Biochemist: The target is a protein tyrosine phosphatase: MLPQSVPTTPDIENAELTPILPFLFLGNEQDAQDLDTMQRLNIGYVINVTTHLPLYHYEKGLFNYKRLPATDSNKQNLRQYFEEAFEFIEEAHQCGKGLLIHCQAGVSRSATIVIAYLMKHTRMTMTDAYKFVKGKRPIISPNLNFMGQLLESSECNKYFYLNDSNQH

The starting antibody Fv, with heavy (HC) and light (LC) chains each numbered sequentially, is: VH: EVHLLESGGNLVQPGGSLRLSCAASGFTFSDYDMSWVRQAPGKGLEWVSGVNSKRGRTDYADAVKGRFTITRDNSKNTLYLQMNSLRAEDTAIYYCAKAEFSVITGLFGSWGQGTLVTVSS VL: DIQMTQSPSSLSASVGDRVTITCQASQDISTFLAWYQQKPGKAPELRIYDASLRATGVPSRFSGSGSGTDFTFTISSLQPEDIATYYCQQYVRKPWTFGPGTKVDIK

Predicted structure:
């Protein structure tokens, strides 16, 4: 029980595409360009959480795209995107297709939305959802503003879940 | 709490038909994927069929495709399995299974007690 | 299809013993593996999911580990109520497939 192959220093550029759930993948801009891998994993949906990176394979008609314009900044509001992101992710799941969510590095913006999704749909606490994603993709590090937005969503946890399951 | 109750298991001849039901309570039925899993006497577990929560997509194990039909009635909180052209190898206890999480198909968090189907001449 | 195998097929152990069951998948399934306990005459019950996470209410003596193709289920101190058959199951790709089971008895 001793060999450990993971580097001690995060290698953000060489991070591999991360399966968070059987259909839900978290990645970087290179993963969004890797057509062969996306097809092998049955990805049919892509969320791009950037203002400026291309929808890399848009013209091929192989993927349904959603852009959530965002920067990795202390002033960016990601919470405004949660509901529409969750609906798009659920659409992929219900159609039997995989979904790639990415930003530039797959460290902050897209990771934040994945953590929020798990909080809503598996009822994990923010801490448990963060640990779950961090355990699978060790390089994630949402900025403090995004962590604050996750905390705000957690404190509305009852409302968040009750509105989804019990309708209002 | 979650409660799943199967019914409709019976003795039938090869080539016959049978319809299983699973009455569900204790959770929002329409939010969860549902499956049938079977277990032949003295044998292991075999997934038979599933239906997703929102769009009603269905899937089947190869051994039952074309013979079995899974349906759900969300207004009655009931899952069904119509089994046609039954064969001896379909003899098993049939379990109704609920997904543990609404977004993870194939992870069976709750199970009914099962209903026995015997196909014998 | 993803084939699941288990070892051993059966075992007997004394109360208090550490029990280990292994499971192998024919393809990489990441961590998307569950362990079920089926007591005699009863329905299966989920014990472990995502390879290592205990389902709600599962005693801490139950644990799981592994990723990729090789997985381990451990009962740290076997109790009389743990007499059951244990199944692994992958949930990454349809058809959802189970291992053949490991029957655990008390000596």
């Amino acid at each position: 029980m001793l060999p450990q192959s993971v580097p001690t220093t995060p290698d953000i550029e060489n991070a591999e595409l991360t399966p968070i759930l059987p259909f839900l993948f978290l990645g970087n801009e290179q993963d969004a360009q890797d057509l062969d891998t996306m097809q092998r994993l049955n990805i049919g949906y892509v969320i791009n959480v950037t203002t400026h990176l291309p929808l890399y394979h848009y013209e091929k008609g192989l993927f349904n795209y959603k852009r959530l314009p965002a920067t990795d900044s202390n002033k960016q509001n990601l919470r405004q995107y949660f509901e529409e992101a969750f609906e798009f992710i659920e659409e992929a799941h219900q159609c039997g297709k995989g979904l790639l969510i990415h930003c530039q590095a797959g460290v902050s913006r897209s990771a934040t939305i994945v953590i929020a999704y798990l909080m809503k749909h598996t009822r994990m606490t923010m801490t448990d959802a963060y640990k779950f994603v961090k355990g699978k993709r060790p390089i994630i590090s949402p900025n403090l503003n995004f962590m604050g937005q996750l905390l705000e969503s957690s404190e509305c946890n009852k409302y968040f879940y009750l509105n989804d399951s019990n309708q209002h | 709490e979650v409660h799943l109750l199967e019914s409709g298991g019976n003795l039938v001849q090869p080539g016959g038909s049978l319809r299983l039901s699973c009455a569900a309570s204790g959770f929002t039925f329409s939010d969860y994927d549902m499956s049938w899993v079977r277990q032949a006497p003295g044998k292991g577990l075999e997934w038979v069929s599933g239906v997703n929560s929102k769009r009603g997509r269905t899937d089947y194990a190869d051994a039952v495709k074309g013979r079995f039909t899974i349906t759900r009635d969300n207004s009655k909180n009931t899952l069904y399995l119509q089994m046609n052209s039954l064969r001896a190898e379909d003899t098993a206890i049939y379990y109704c299974a609920k997904a543990e999480f609404s977004v993870i198909t194939g992870l069976f968090g709750s199970w009914g007690q099962g209903t026995l189907v015997t196909v014998s001449s | 299809d993803i084939q699941m195998t288990q070892s051993p097929s059966s075992l007997s152990a004394s109360v208090g013993d550490r029990v280990t069951i292994t499971c192998q998948a024919s393809q990489d399934i990441s961590t998307f593996l569950a362990w079920y306990q089926q007591k005699p005459g009863k329905a299966p019950e989920l014990r472990i999911y995502d390879a290592s996470l205990r389902a709600t209410g599962v005693p801490s003596r139950f644990s799981g580990s592994g990723s990729g193709t090789d997985f381990t289920f451990t009962i740290s101190s076997l109790q009389p109520e743990d007499i059951a058959t244990y199944y692994c199951q992958q949930y990454v790709r349809k058809p959802w497939t189970f291992g053949p089971g490991t029957k655990v008895d008390i000596k």

Where does it sit?

Structural biologist: HC loops meet the target's helical His93 to Cys95, Tyr117, His121 and Thr122. LC loops cover Pro19 to Pro22, Phe132 and Lys136. All structures and outcomes here come from evaluating computer-built interfaces, not from measurement.

Biochemist: The first trial pairs LC p.Ser30Ile with p.Phe32Gly. In CDR-L1, Ser30 grazes target Pro19, while Phe32 lies against Pro19, Ile20, Leu21 and Pro22.

Structural biologist: It ranks far worse, with no reliable placement on the target. Losing the ring probably leaves that hydrophobic stretch uncovered.

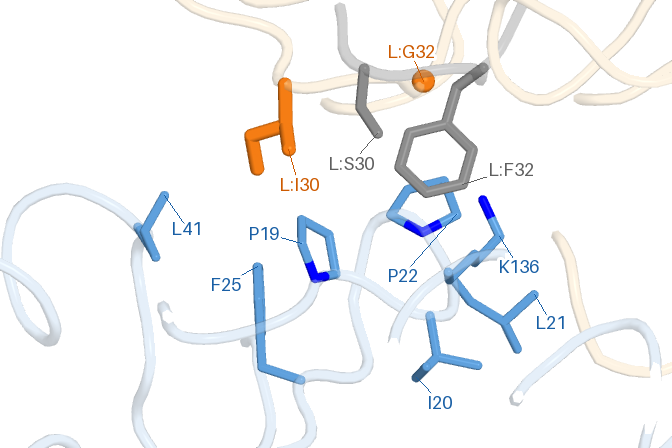
LC p.Phe32Gly and p.Ser30Ile near target Pro19 to Pro22, with old side chains gray, new ones orange and target residues blue. Only one of the repeated predictions is pictured each time, with dashes for its possible hydrogen bonds; the text follows the consensus of the predictions, so the two can differ.

Biochemist: What about LC p.Phe32Val with HC p.Ser53Arg? That CDR-H2 serine hydrogen-bonds to target Gln94.

Structural biologist: Far worse again, and the docking is uncertain. Valine may be too short to replace the ring, though arginine could contribute.

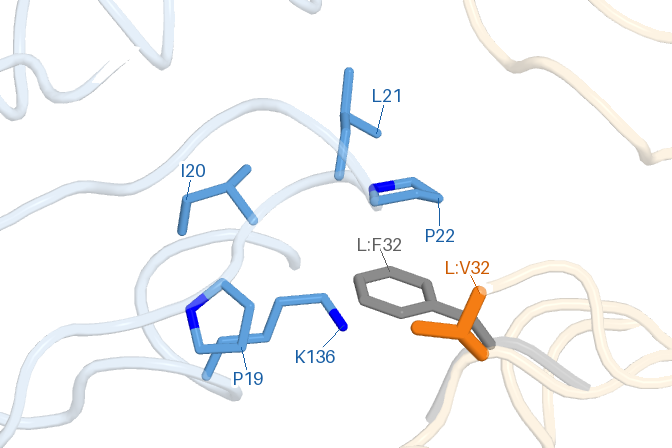
LC p.Phe32Val, overlaid on the parent's pose, near target Pro19 to Pro22.

Biochemist: Next come HC p.Gly56Thr and LC p.Val92Ala. Gly56 has no lasting contact, and Val92 skims target Pro22.

Structural biologist: This ranks better and becomes the parent sequence. Thr56 brushes target Gln94, and Ala92 still skims Pro22. HC Arg57 gains target Gly96, while HC Lys54 and Arg55 lose backbone hydrogen bonds to Gln94. CDR-H2 may resettle, but the contacts don't explain the gain.

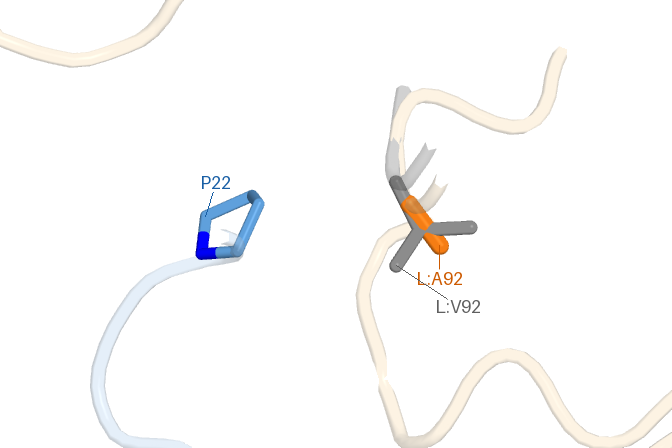
LC p.Val92Ala beside target Pro22.

Biochemist: And HC p.Ala99Pro with p.Thr105Asp, in CDR-H3? Ala99 makes no steady contact, and Thr105 now only grazes target His93.

Structural biologist: The pair ranks better, so both are kept. Asp105 rests against His93 and hydrogen-bonds to it, and HC Lys54 regains its backbone bond. A carboxylate suits histidine, though Pro99, still off the target, might help by stiffening the loop.

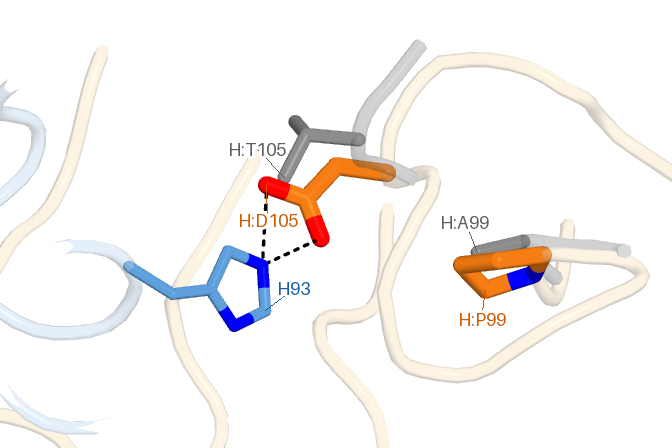
HC p.Thr105Asp and p.Ala99Pro with target His93.

Biochemist: Suppose HC p.Thr56Gly, HC p.Asp105Thr and LC p.Ala92Val revert the residues meeting target Gln94, His93 and Pro22.

Structural biologist: That ranks worse. The His93 bond goes, and HC Arg57 leaves Gly96, although HC Arg55 packs against Gln94 and Cys95. Pro99 alone apparently cannot sustain the gains.

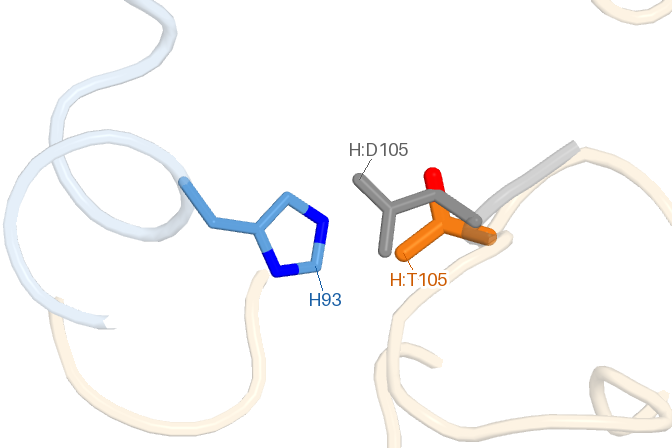
HC p.Asp105Thr beside target His93.

Biochemist: Now take HC p.Asp33Ser with LC p.Arg54Leu and p.Trp96Tyr. Only Asp33, in CDR-H1, reaches the target, brushing His93 and Gln94.

Structural biologist: The trio ranks better and joins the parent sequence. None of the new residues holds a contact, and HC Lys54 loses its backbone bond, so the interface offers no clear explanation.

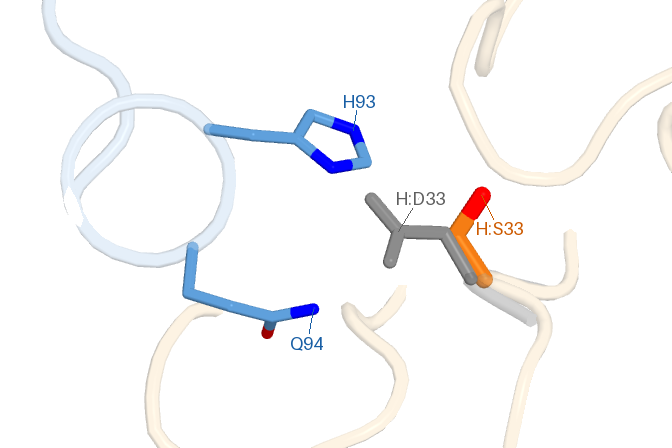
HC p.Asp33Ser near target His93 and Gln94.

Biochemist: How about LC p.Phe32Leu and p.Ala92Tyr? The ring spans target Pro19 to Pro22, and the alanine skims Pro22.

Structural biologist: The result ranks far worse. Leu32 keeps only Pro22, while Tyr92 just reaches Pro22 and Leu41. Hydrophobicity alone seems insufficient without the ring's broad face.

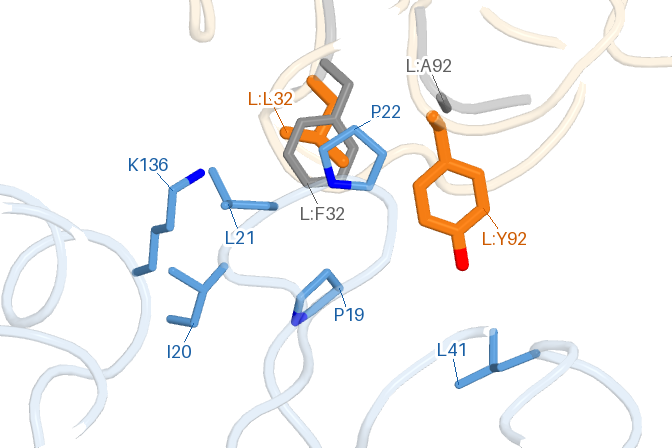
LC p.Phe32Leu and p.Ala92Tyr near target Pro19 to Pro22 and Leu41.

Biochemist: HC p.Ser53Leu and p.Asp105Asn replace hydrogen-bond partners of target Gln94 and His93, respectively. What happens?

Structural biologist: The design ranks worse. Leu53 leans on Gln94 but cannot hydrogen-bond through its side chain. Asn105 keeps the His93 bond without the packing or charge. Either loss could matter.

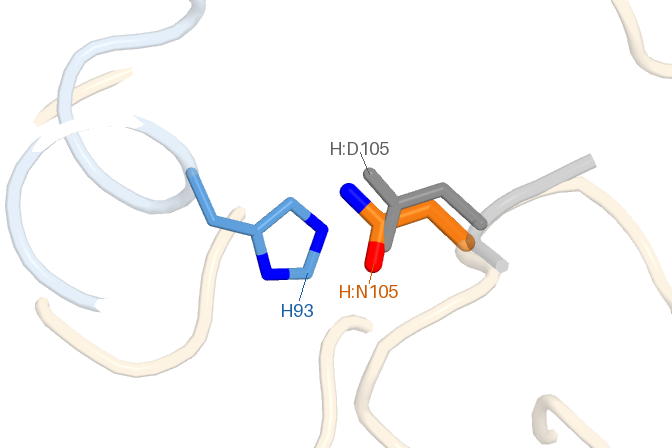
HC p.Asp105Asn beside target His93.

Biochemist: Then HC p.Arg57Lys and LC p.Leu53Ile? Arg57 lies against target Cys95 and Gly96, and Leu53, in CDR-L2, against Phe132.

Structural biologist: They rank about level, and the parent sequence stays. Both keep their contacts, presumably because each preserves the original chemistry.

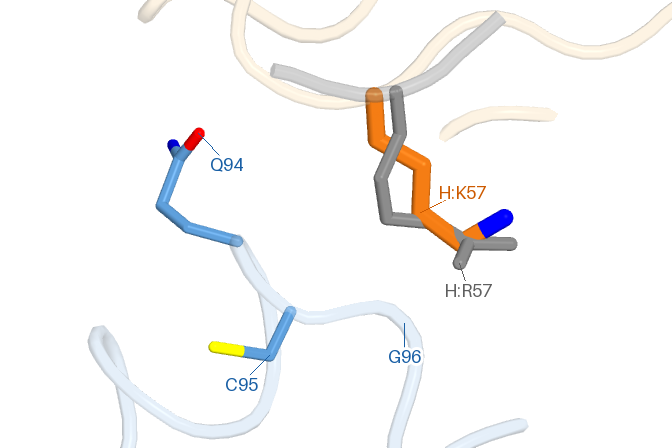
HC p.Arg57Lys beside target Gln94, Cys95 and Gly96.

Biochemist: Consider HC p.Val103Ser with LC p.Phe32Arg. Val103, in CDR-H3, nestles among target Leu21, Tyr117 and His121, while Phe32 covers Pro19 to Pro22.

Structural biologist: This ranks far worse, and no dependable pose emerges. Both swaps put polar groups against largely nonpolar surfaces, which probably undermines the packing.

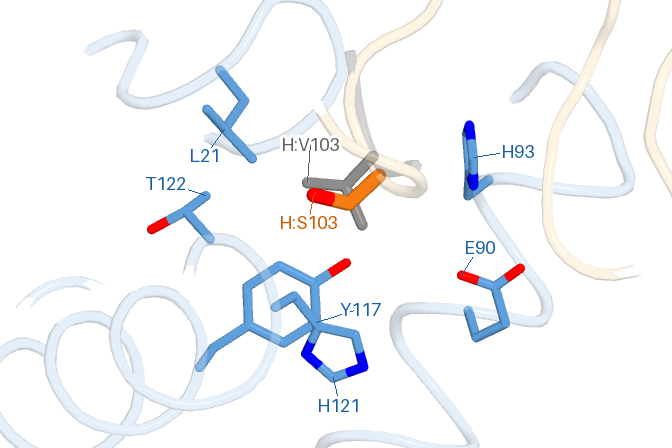
HC p.Val103Ser, overlaid on the parent's pose, near target Leu21, Tyr117 and His121.

Biochemist: What of HC p.Ser53Asn and LC p.Thr31Pro? The old residues hydrogen-bond to target Gln94 and Lys136, respectively.

Structural biologist: Together they rank worse. Asn53 retains its bond, but Pro31 merely brushes Pro19 and Lys136. Losing the threonine hydroxyl is a plausible cause.

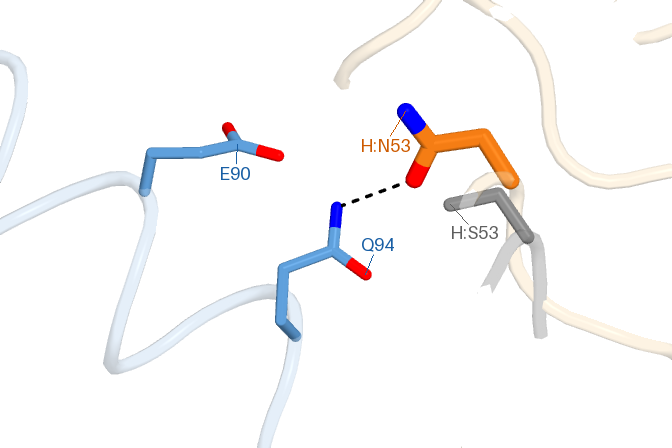
HC p.Ser53Asn near target Glu90 and Gln94.

Biochemist: Another trial combines HC p.Val103Thr, at the target's Leu21, Tyr117 and His121 pocket, with LC p.Thr31Asp, at the Lys136 bond.

Structural biologist: It ranks far worse. The antibody shifts, and neither new residue holds a contact. Threonine matches valine's shape, so its polarity may be unwelcome, though the aspartate could also be responsible.

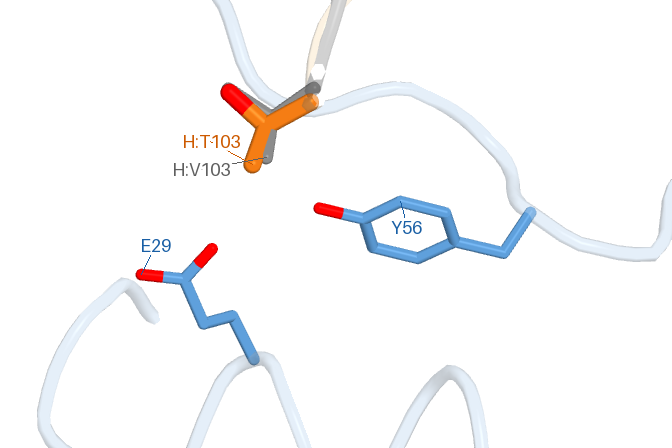
HC p.Val103Thr near target Glu29 and Tyr56, with the parent overlaid on the variant's pose.

Biochemist: And LC p.Phe32Tyr, over target Pro19 to Pro22, with HC p.Ser53Leu, at the Gln94 bond?

Structural biologist: Worse, though less so than the other Phe32 variants. Tyr32 preserves the ring's contacts and hydrogen-bonds to Leu21's backbone, while HC Ile104 loses target Pro22. Leu53 again trades its bond for packing, so tyrosine itself may be tolerated.

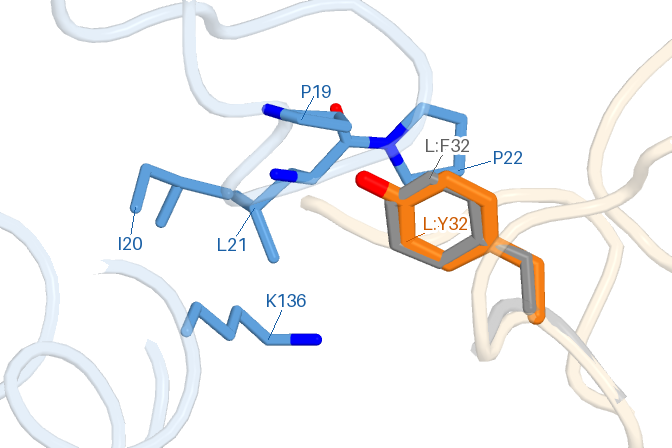
LC p.Phe32Tyr against target Pro19 to Pro22.

Biochemist: Take HC p.Phe101Ser and p.Val103Trp. Phe101 rests on target Thr122, with Val103 in its pocket nearby.

Structural biologist: That combination ranks far worse. Ser101 loses contact, and Trp103 meets Phe23 and His121 but gives up Leu21 and Tyr117. HC Arg57 also leaves Cys95. Tryptophan probably outgrows the pocket.

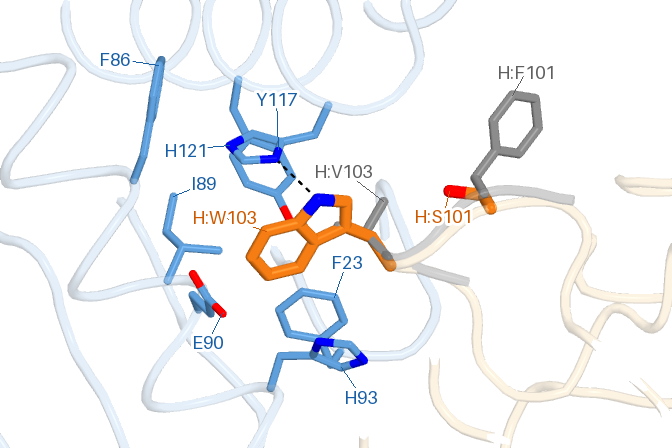
HC p.Val103Trp and p.Phe101Ser near target Phe23, Tyr117 and His121.

Biochemist: What if HC p.Val103Tyr, in that pocket, accompanies LC p.Ser30Tyr, which changes a residue resting on target Pro19?

Structural biologist: It ranks far worse. The pose moves, with Tyr103 meeting Pro19 and Phe25 and bonding to Pro22's backbone, and Tyr30 reaching Met124. Packing of HC Arg57, HC Phe101 and LC Asp50 is lost. The added bulk seems to displace the antibody.

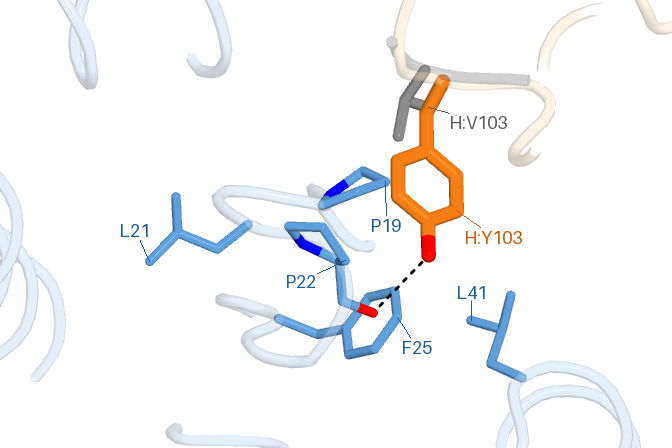
HC p.Val103Tyr near target Pro19, Pro22 and Phe25, with the parent overlaid on the variant's pose.

Biochemist: How do HC p.Phe101Asp and p.Ser102Asp fare? Phe101 packs against target Thr122, and Ser102 grazes His93 and His121.

Structural biologist: They rank far worse, yet both positions keep those contacts. HC Val103 gains Phe23, and HC Ile104 loses Pro22. Adjacent negative charges may be costly to shield from water, but the contacts say little.

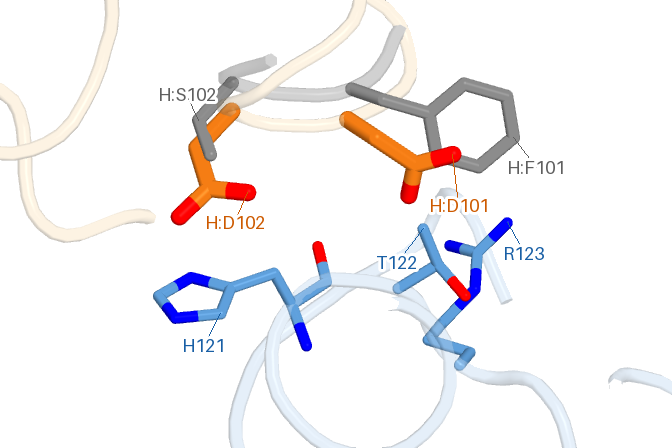
HC p.Phe101Asp and p.Ser102Asp near target His121, Thr122 and Arg123.

Biochemist: And HC p.Ser53Gly and p.Arg57Asn with LC p.Asp50Thr? Ser53 bonds to target Gln94, Arg57 covers Cys95 and Gly96, and Asp50 touches Phe132 and salt-bridges to Lys136.

Structural biologist: The set ranks worse. Gly53 and Asn57 make only glancing contact, and Thr50 keeps Phe132 without the salt bridge. Any of those losses might account for it.

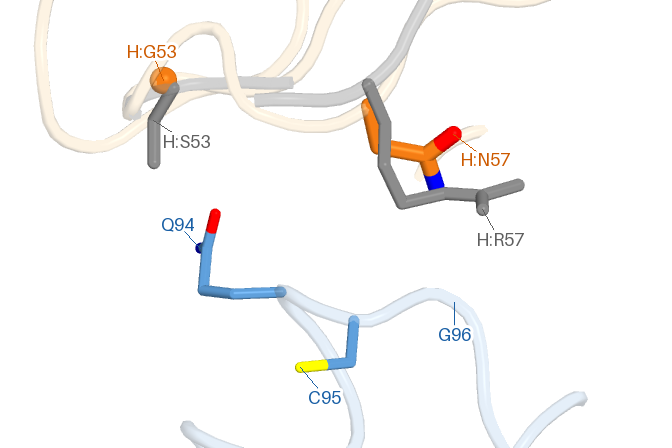
HC p.Arg57Asn and p.Ser53Gly near target Gln94, Cys95 and Gly96.

Biochemist: Which design comes out on top?

Structural biologist: The one carrying HC p.Asp33Ser, p.Gly56Thr, p.Ala99Pro and p.Thr105Asp with LC p.Arg54Leu, p.Val92Ala and p.Trp96Tyr. It ranks far better than the start, with a confidently predicted interface: VH: EVHLLESGGNLVQPGGSLRLSCAASGFTFSDYSMSWVRQAPGKGLEWVSGVNSKRTRTDYADAVKGRFTITRDNSKNTLYLQMNSLRAEDTAIYYCAKPEFSVIDGLFGSWGQGTLVTVSS VL: DIQMTQSPSSLSASVGDRVTITCQASQDISTFLAWYQQKPGKAPELRIYDASLLATGVPSRFSGSGSGTDFTFTISSLQPEDIATYYCQQYARKPYTFGPGTKVDIK

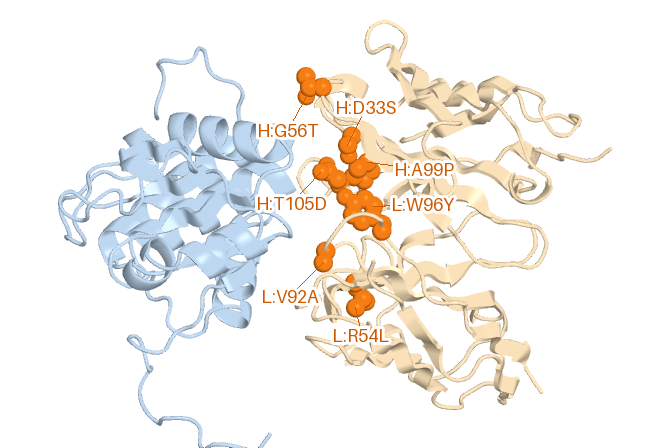
The final complex, with the target pale blue, the binder pale orange and side chains differing from the start as orange spheres.

Biochemist: So what does this target want?

Structural biologist: The predictions favor an aromatic ring at LC 32 over target Pro19 to Pro22, a compact hydrophobe at HC 103 among Leu21, Tyr117 and His121, and phenylalanine at HC 101 against Thr122. Around these, they favor HC Asp105 for His93, HC Asn52 and Ser53 for Gln94, and LC Thr31 and Asp50 for Lys136. HC 57 accepts arginine or lysine, and LC 53 leucine or isoleucine.

Swaps always come in groups, so individual roles remain inferences. Still, the predictions argue against removing the LC 32 ring, making HC 103 polar or bulky, placing aspartates at both HC 101 and 102, or giving up the polar bonds around that core.